# Nanobody design against a Pseudomonas syringae group siderophore-interacting protein

Target, the siderophore-interacting protein: TCGTWTWAVRDMFDSYLLIGDETAIPAIARRLEALPANRAALVVVEVANPQEQQVFFSAAQVDVIWIVRGEQNLLDVTRRLEMPEGKLYAWVATESALSRKLRRVLLDEFGLEEEFVKAAGYWKLDSTEE

Starting nanobody binder (numbered sequentially, not by an antibody scheme): EVQLVESGGGLVQAGGFLRLSCELRGSGASLAAVAWFRQAPGKEREFVAGMDWYGTSTEFVKGRFTISRDNAKSTVYLQMSSLKPEDTAIYFCARIEETRRGGRTNIPNYWGRGTQVTVSS

Co-folded model of the target and the binder:
Amino acid sequence: TCGTWTWAVRDMFDSYLLIGDETAIPAIARRLEALPANRAALVVVEVANPQEQQVFFSAAQVDVIWIVRGEQNLLDVTRRLEMPEGKLYAWVATESALSRKLRRVLLDEFGLEEEFVKAAGYWKLDSTEE
Amino acid sequence: EVQLVESGGGLVQAGGFLRLSCELRGSGASLAAVAWFRQAPGKEREFVAGMDWYGTSTEFVKGRFTISRDNAKSTVYLQMSSLKPEDTAIYFCARIEETRRGGRTNIPNYWGRGTQVTVSS
């Protein structure tokens, strides 16, 4: 399958927050493409190289923040986000330890409900990192 | 100022094919990122296919729709094959402004008026 939203998530929410690194770009692109009009999406993507930046296509209103690794910190940028209006669903796809930290920020600092945040570790750094 | 003019819509039987055209008129139009959207009656507008400034394309309707561009004619095409009744919709082309950082992207800044595609069973 194409790895996109469930019907419930697409229909239940007004806005979407997608956070990831370059490994998540294909999944982010597919999710944005699947959104209909009258939705808003805020996308935060950390890449090693500005050349990884790309145009995303969507019927929804999309704001994209590109972070270059080493110039800005994904966790710090997330803490400063102005969240989109309406009922918000958050999708996080980064390194496993970072995903857990980002989830904590979304729940504790922004007050999102646990069931409206999906944070999945896409990969792990060194086994000694934690 | 950029103006977009769609054409090529019409009535076609299921299994058939159509080629939609979107002519971009005005200063700088031939270098635009362009996308096709559609809106069926009673439904919200949805993405169909897009092509960025560099000619990289993506199609949401897998295997059946292909976007292409003829820069000499400032025209973007949507080749539609294996058409199904559920493809019945008004098809719109839109010019999408490419944004560097921290700005709105994927927001069409110019829309065509649309062309109707009706697929009969």

Every structure and outcome here comes from computational prediction rather than from a laboratory measurement.

## The CDR2 and CDR3 loops

The first candidate carries the binder substitutions T58P and G103A. In CDR2, Thr58 hydrogen bonds to target Glu33 and rests against target Phe57, while Gly103 in CDR3 only grazes target Val64. In silico the pair underperforms the starting design by a wide margin, and no reliable binding pose emerges. Proline removes a hydroxyl and both substitutions restrict the backbone, so either could disturb its loop.

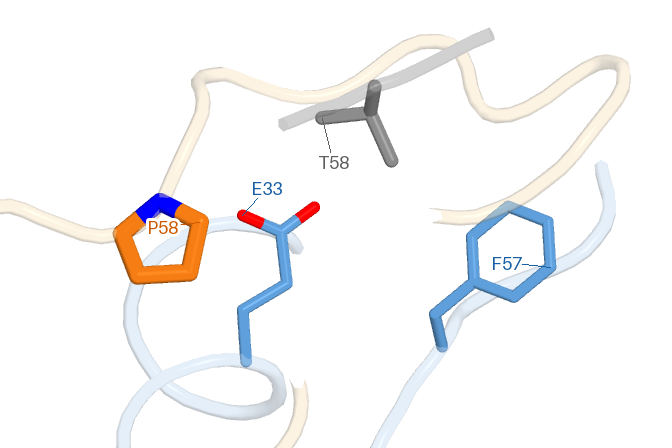
T58P laid onto the starting pose, with the old side chain in gray, the new one in orange, and target Glu33 and Phe57 in blue. In every panel, a dashed line is a polar contact in that particular model; the text counts only contacts that most of the models share.

With the starting design still the current lead, the next candidate combines M51D and E98W. Binder Met51 brushes target Phe57, and binder Glu98 has no consistent partner. This candidate also underperforms severely and cannot be placed on the target with confidence. A new charge beside the Phe57 ring may be unfavorable, though the bulky tryptophan could equally be responsible.

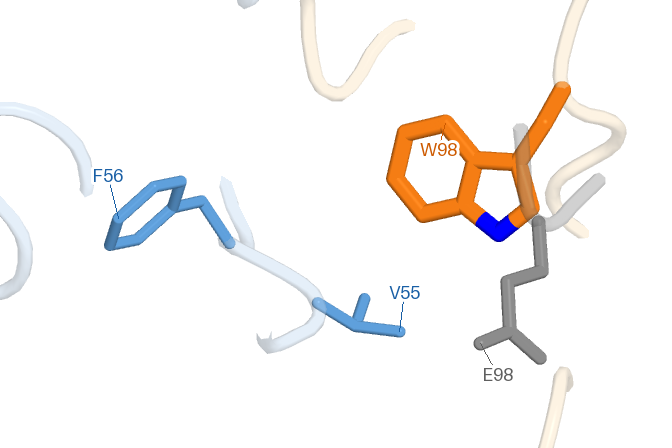
E98W laid onto the starting pose, with target Val55 and Phe56.

T105I and N106R change neighboring CDR3 residues. Thr105 lightly touches target Val62 and Val64, while Asn106 lies against target Phe56 and hydrogen bonds to its backbone. The candidate outperforms the starting design in silico and becomes the current lead.

The pose shifts. Binder Ile105 forms a backbone hydrogen bond with target Val64, and binder Arg106 lies along target Gln61 and Asp63, making a salt bridge to the latter. Binder Arg104 now reaches target Leu42, Ile65 and the Glu82 backbone, while binder Thr58 loses its hydrogen bond and its Phe57 contact. Closer pairing of CDR3 with this target strand probably outweighs that loss, though the two substitutions cannot be credited separately.

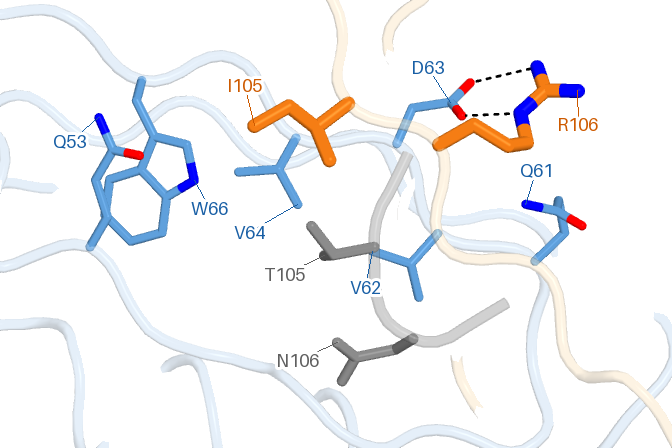
N106R and T105I with target Gln61, Val62, Asp63 and Val64, the old binder laid onto the new pose.

W53I and T58A are then made in CDR2 of the new lead, where Trp53 has no lasting target contact and Thr58 just reaches target Glu33. The result is a large computed drop. Neither new side chain engages the target, but binder Phe60 comes away from target Glu33 and Ala34, and binder Arg104 from target Leu42. These indirect losses suggest that one or both original residues help position the binder.

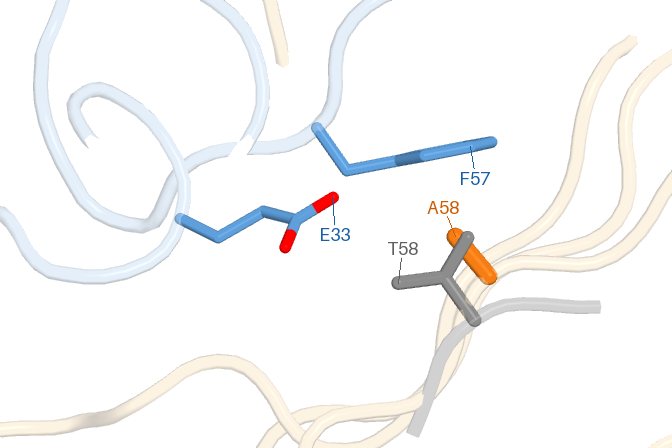
T58A, made alongside W53I, with target Glu33 and Phe57.

Another candidate pairs T58A with E97V. Binder Thr58 again starts from marginal contact with target Glu33, and Glu97 in CDR3 has no steady partner. It falls far short of the current lead in silico. Neither replacement holds a contact, and the binder framework loses three: the Glu44 salt bridge to target Arg39, the Arg45 backbone bond to target Ala37, and Phe60 against target Glu33. T58A is the shared suspect, perhaps because threonine supports the nearby framework, but it is never tested alone.

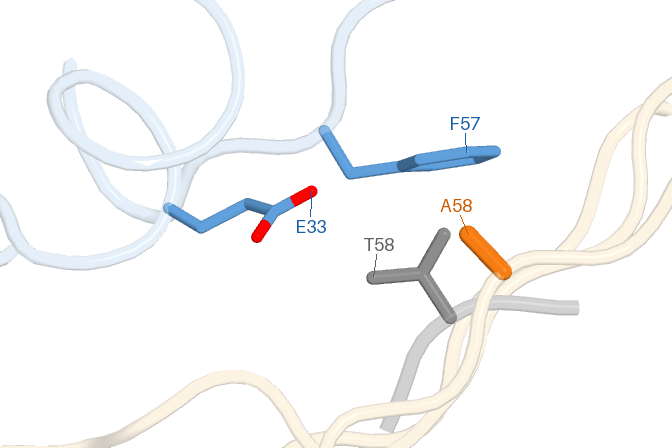
T58A, made alongside E97V, with target Glu33 and Phe57.

## CDR3 near target Leu42 and Ile65

R104Y and N109L replace two polar CDR3 residues. Arg104 lies against target Leu42 and Ile65, forms a salt bridge with target Asp63 and hydrogen bonds to the target Glu82 backbone. Asn109 bonds to the backbone of target Ser58. The candidate underperforms the current lead in silico. Binder Tyr104 keeps the two hydrophobic contacts but neither polar one, and binder Leu109 merely skims Ser58. The lost polar interactions are a plausible cause, although the cost could lie mostly at either position.

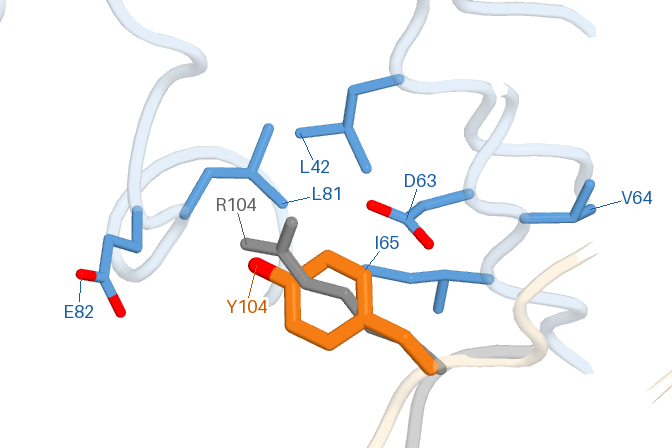
R104Y among target Leu42, Asp63, Ile65 and Glu82.

A33P, R104P and P108L come together. Ala33 in CDR1 contacts target Val55, binder Arg104 has the contacts just described, and binder Pro108 grazes target Gln61. This candidate outperforms the current lead in silico, and all three substitutions carry forward.

Binder Pro33 stays on Val55, binder Pro104 sits against target Asp63 and Ile65, and binder Leu108 makes no steady contact. The arginine's polar bonds are therefore dispensable in this combination. The contacts do not explain the gain, though redistributing prolines may favor loop shapes that fit the target.

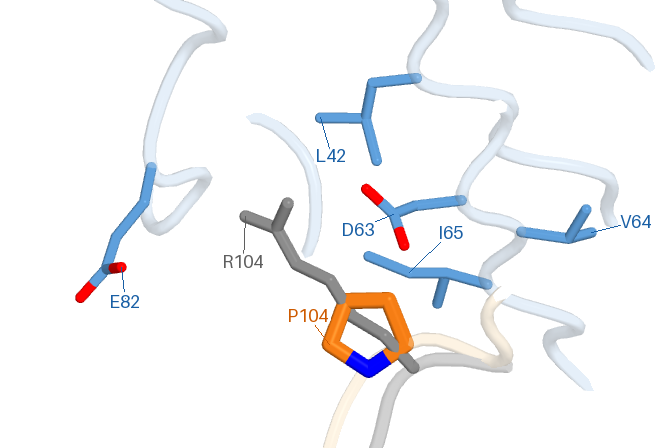
R104P among target Leu42, Asp63, Ile65 and Glu82.

## The target's Phe57 patch and Val64 strand

A35W and M51R alter two binder residues near target Phe57: Ala35 presses against it, and Met51 touches it lightly. In silico the candidate underperforms drastically, leaving no dependable pose. There may be too little room for tryptophan at position 35. Position 51 may also disfavor charge of either sign, given the earlier result with aspartate.

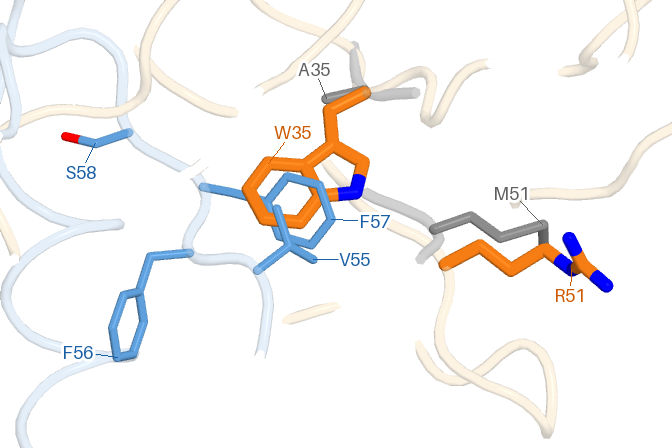
A35W and M51R laid onto the current lead's pose, with target Val55, Phe56, Phe57 and Ser58.

The next candidate makes I96L, I105R and R106L in CDR3. Ile96 contacts target Phe57, Ile105 pairs with the target Val64 backbone, and Arg106 lies along target Gln61 and Asp63, salt bridging the aspartate. The current lead outperforms it in silico.

Binder Leu96 retains Phe57, and binder Arg105 keeps the backbone bond while adding a hydrogen bond to target Gln53 and contact with target Trp66. Binder Leu106, however, holds only Gln61, and binder Ile107 loses Val64. The missing charge pair with Asp63 may cost more than the added contacts return.

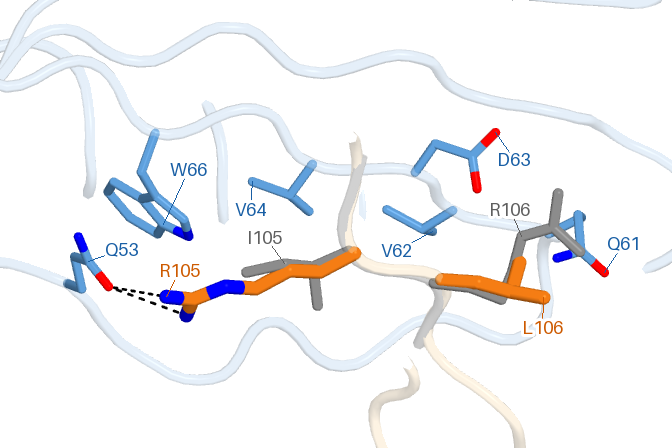
I105R and R106L with target Gln53, Gln61, Asp63, Val64 and Trp66.

A35G and I105V each trim one carbon from the binder, at the alanine against target Phe57 and the isoleucine whose backbone bonds to target Val64. The computed result is far below the current lead, with no trustworthy pose to inspect. Valine can make the same backbone bond, so suspicion falls on glycine, which removes a packing methyl group and loosens the chain.

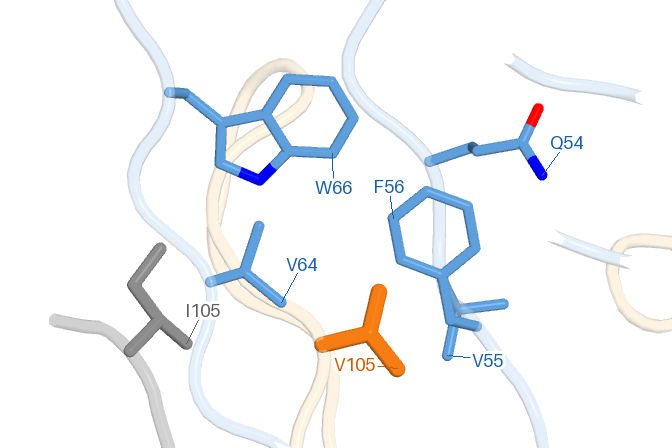
I105V laid onto the current lead's pose, with target Phe56, Val64 and Trp66.

I107L and N109D lie further along CDR3. Ile107 nestles among target Phe56, Val62 and Val64 and shares a backbone hydrogen bond with Val62, while Asn109 bonds to the target Ser58 backbone. This pair underperforms in silico.

The pose moves, leaving binder Leu107 only brushing Ser58 and binder Asp109 without a partner. Binder Pro104 loses its contacts, binder Ile105 trades its Val64 bond for packing against Phe56 and Val62, and binder Thr58 regains its bond to target Glu33. Isoleucine's β-branched shape may help keep the strands aligned. Aspartate, like leucine before it, also lacks the amide with which asparagine can donate a hydrogen bond.

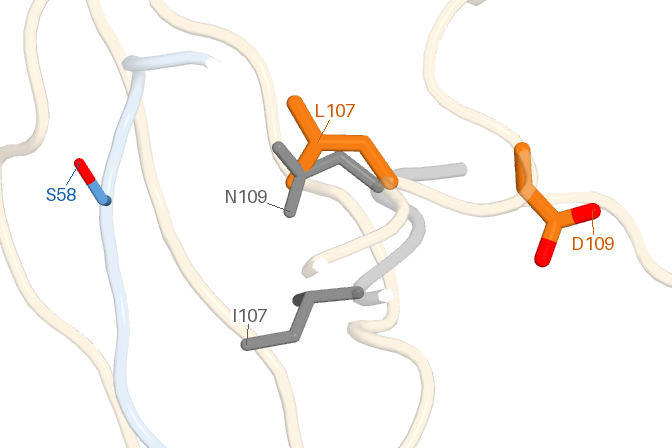
I107L and N109D with target Ser58, the old binder laid onto the new pose.

I105G and R106H revisit the binder isoleucine paired with target Val64 and the arginine that contacts target Gln61 and salt bridges target Asp63. The candidate trails the current lead in silico. Binder Gly105 keeps the backbone bond, and binder His106 touches and hydrogen bonds to Asp63 without a salt bridge. The bridge from binder Glu44 to target Arg39 also disappears. Weaker charge pairing, a more flexible strand, or both could account for the decline.

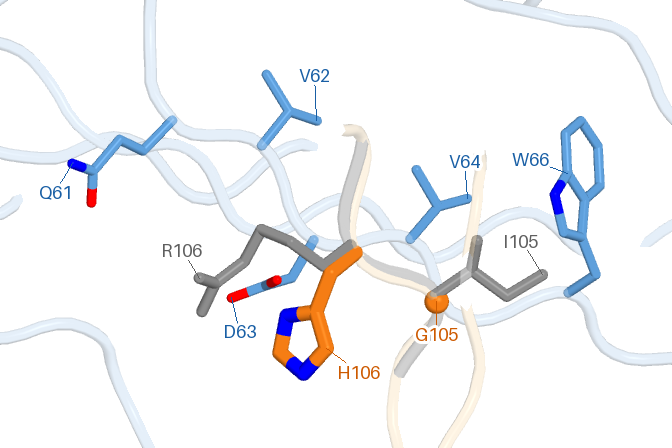
R106H and I105G with target Gln61, Asp63, Val64 and Trp66.

D52Y and I96W introduce two aromatic rings. Binder Asp52 skims target Val55 and Phe57, and binder Ile96 rests on Phe57. In silico the combination underperforms heavily.

Local contacts grow: binder Tyr52 covers Val55 and Phe57 and hydrogen bonds to target Glu33, while binder Trp96 meets target Phe57 and Ser58. Binder Pro33, Tyr54 and Ser57 pick up target Phe57, Gln54 and Arg30, respectively. Yet binder Glu44 and Arg45 lose their bonds to target Arg39 and Ala37, suggesting that the added bulk levers the framework away.

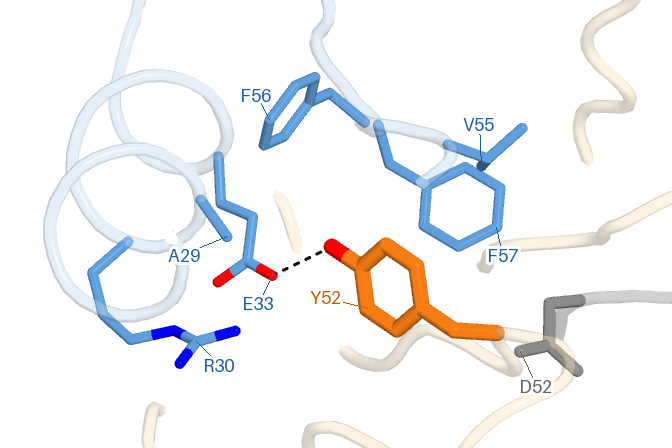
D52Y with target Arg30, Glu33, Val55 and Phe57.

## The middle of CDR3

R100G is combined with I105V. Binder Arg100 has no regular target contact, and binder Ile105 bonds to target Val64 through its backbone. The candidate performs about level with the current lead in silico and is not carried forward. Binder Gly100 remains unengaged and Val105 preserves the bond, though binder Pro104 loses target Asp63. Valine thus appears tolerated, which points further toward A35G as the cause of the earlier large drop.

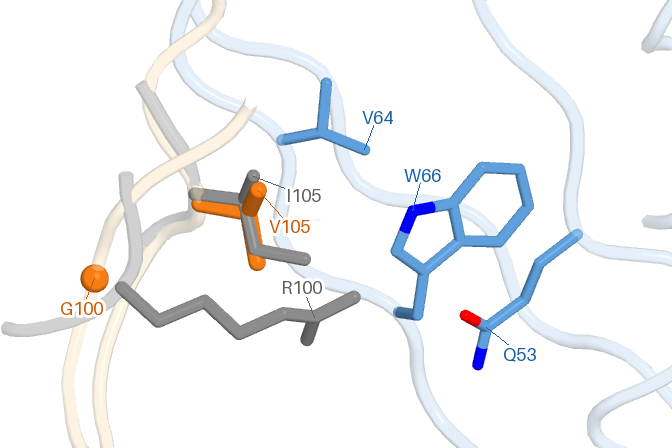
I105V and R100G with target Gln53, Val64 and Trp66.

E98L accompanies P104R, which restores the starting residue at that position. Binder Glu98 faintly touches target Gln54 and Val55, and binder Pro104 sits against target Asp63 and Ile65. The candidate outperforms the current lead in silico and replaces it.

Binder Arg104 spans target Leu42, Asp63 and Ile65, recovering the Asp63 salt bridge and the bond to the target Glu82 backbone. Binder Leu98 only grazes Val55, and binder Ile107 loses target Val64. Arginine's long aliphatic stem and charged tip plausibly suit this mixed hydrophobic and acidic surface, but a contribution from E98L cannot be excluded.

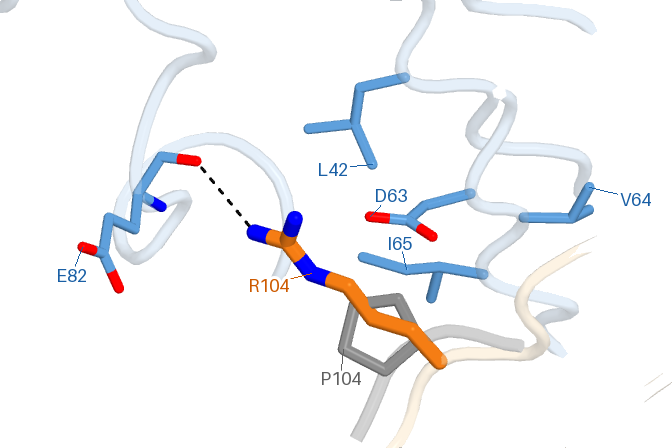
P104R among target Leu42, Asp63, Ile65 and Glu82.

## The whole interface

This last candidate is the best overall. It carries A33P, E98L, T105I, N106R and P108L, has a confidently predicted interface, and far outperforms the starting design in silico.

Final nanobody: EVQLVESGGGLVQAGGFLRLSCELRGSGASLAPVAWFRQAPGKEREFVAGMDWYGTSTEFVKGRFTISRDNAKSTVYLQMSSLKPEDTAIYFCARIELTRRGGRIRILNYWGRGTQVTVSS

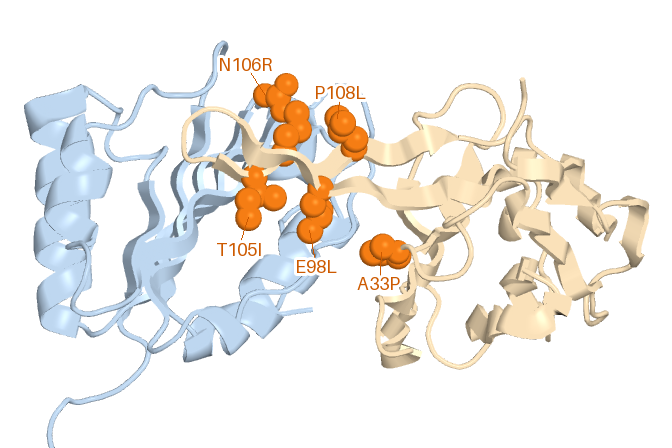
The final complex, with the target in pale blue, the binder in pale orange, and side chains that differ from the start as orange spheres.

The predictions favor a CDR3 that pairs backbone to backbone with the target strand, joining binder Ile105 to target Val64 and binder Ile107 to target Val62. β-branched side chains appear to suit both positions. They also favor binder arginines at 104 and 106 around target Asp63, with proline a workable alternative at 104, and binder Asn109 for its bond to the target Ser58 backbone.

Around target Phe57, the favored binder surface is hydrophobic and closely fitted, made of a small Ala35 with Phe47, Thr58 and Ile96. Nearby, binder Pro33 and Trp53 cover target Val55. The framework completes the interface, with Phe37 on target Ser58 and Ala59, acidic Glu44 paired with target Arg39, the Arg45 backbone bonded to target Ala37, and Phe60 on target Glu33 and Ala34.

Because substitutions are always tested in combination, individual cautions remain inferences. The predictions disfavor candidates that resize binder Ala35, put a charge at 51, replace Thr58, Ile107 or Asn109, give up Arg106, or add aromatic bulk at 52 and 96 at the expense of the framework contacts.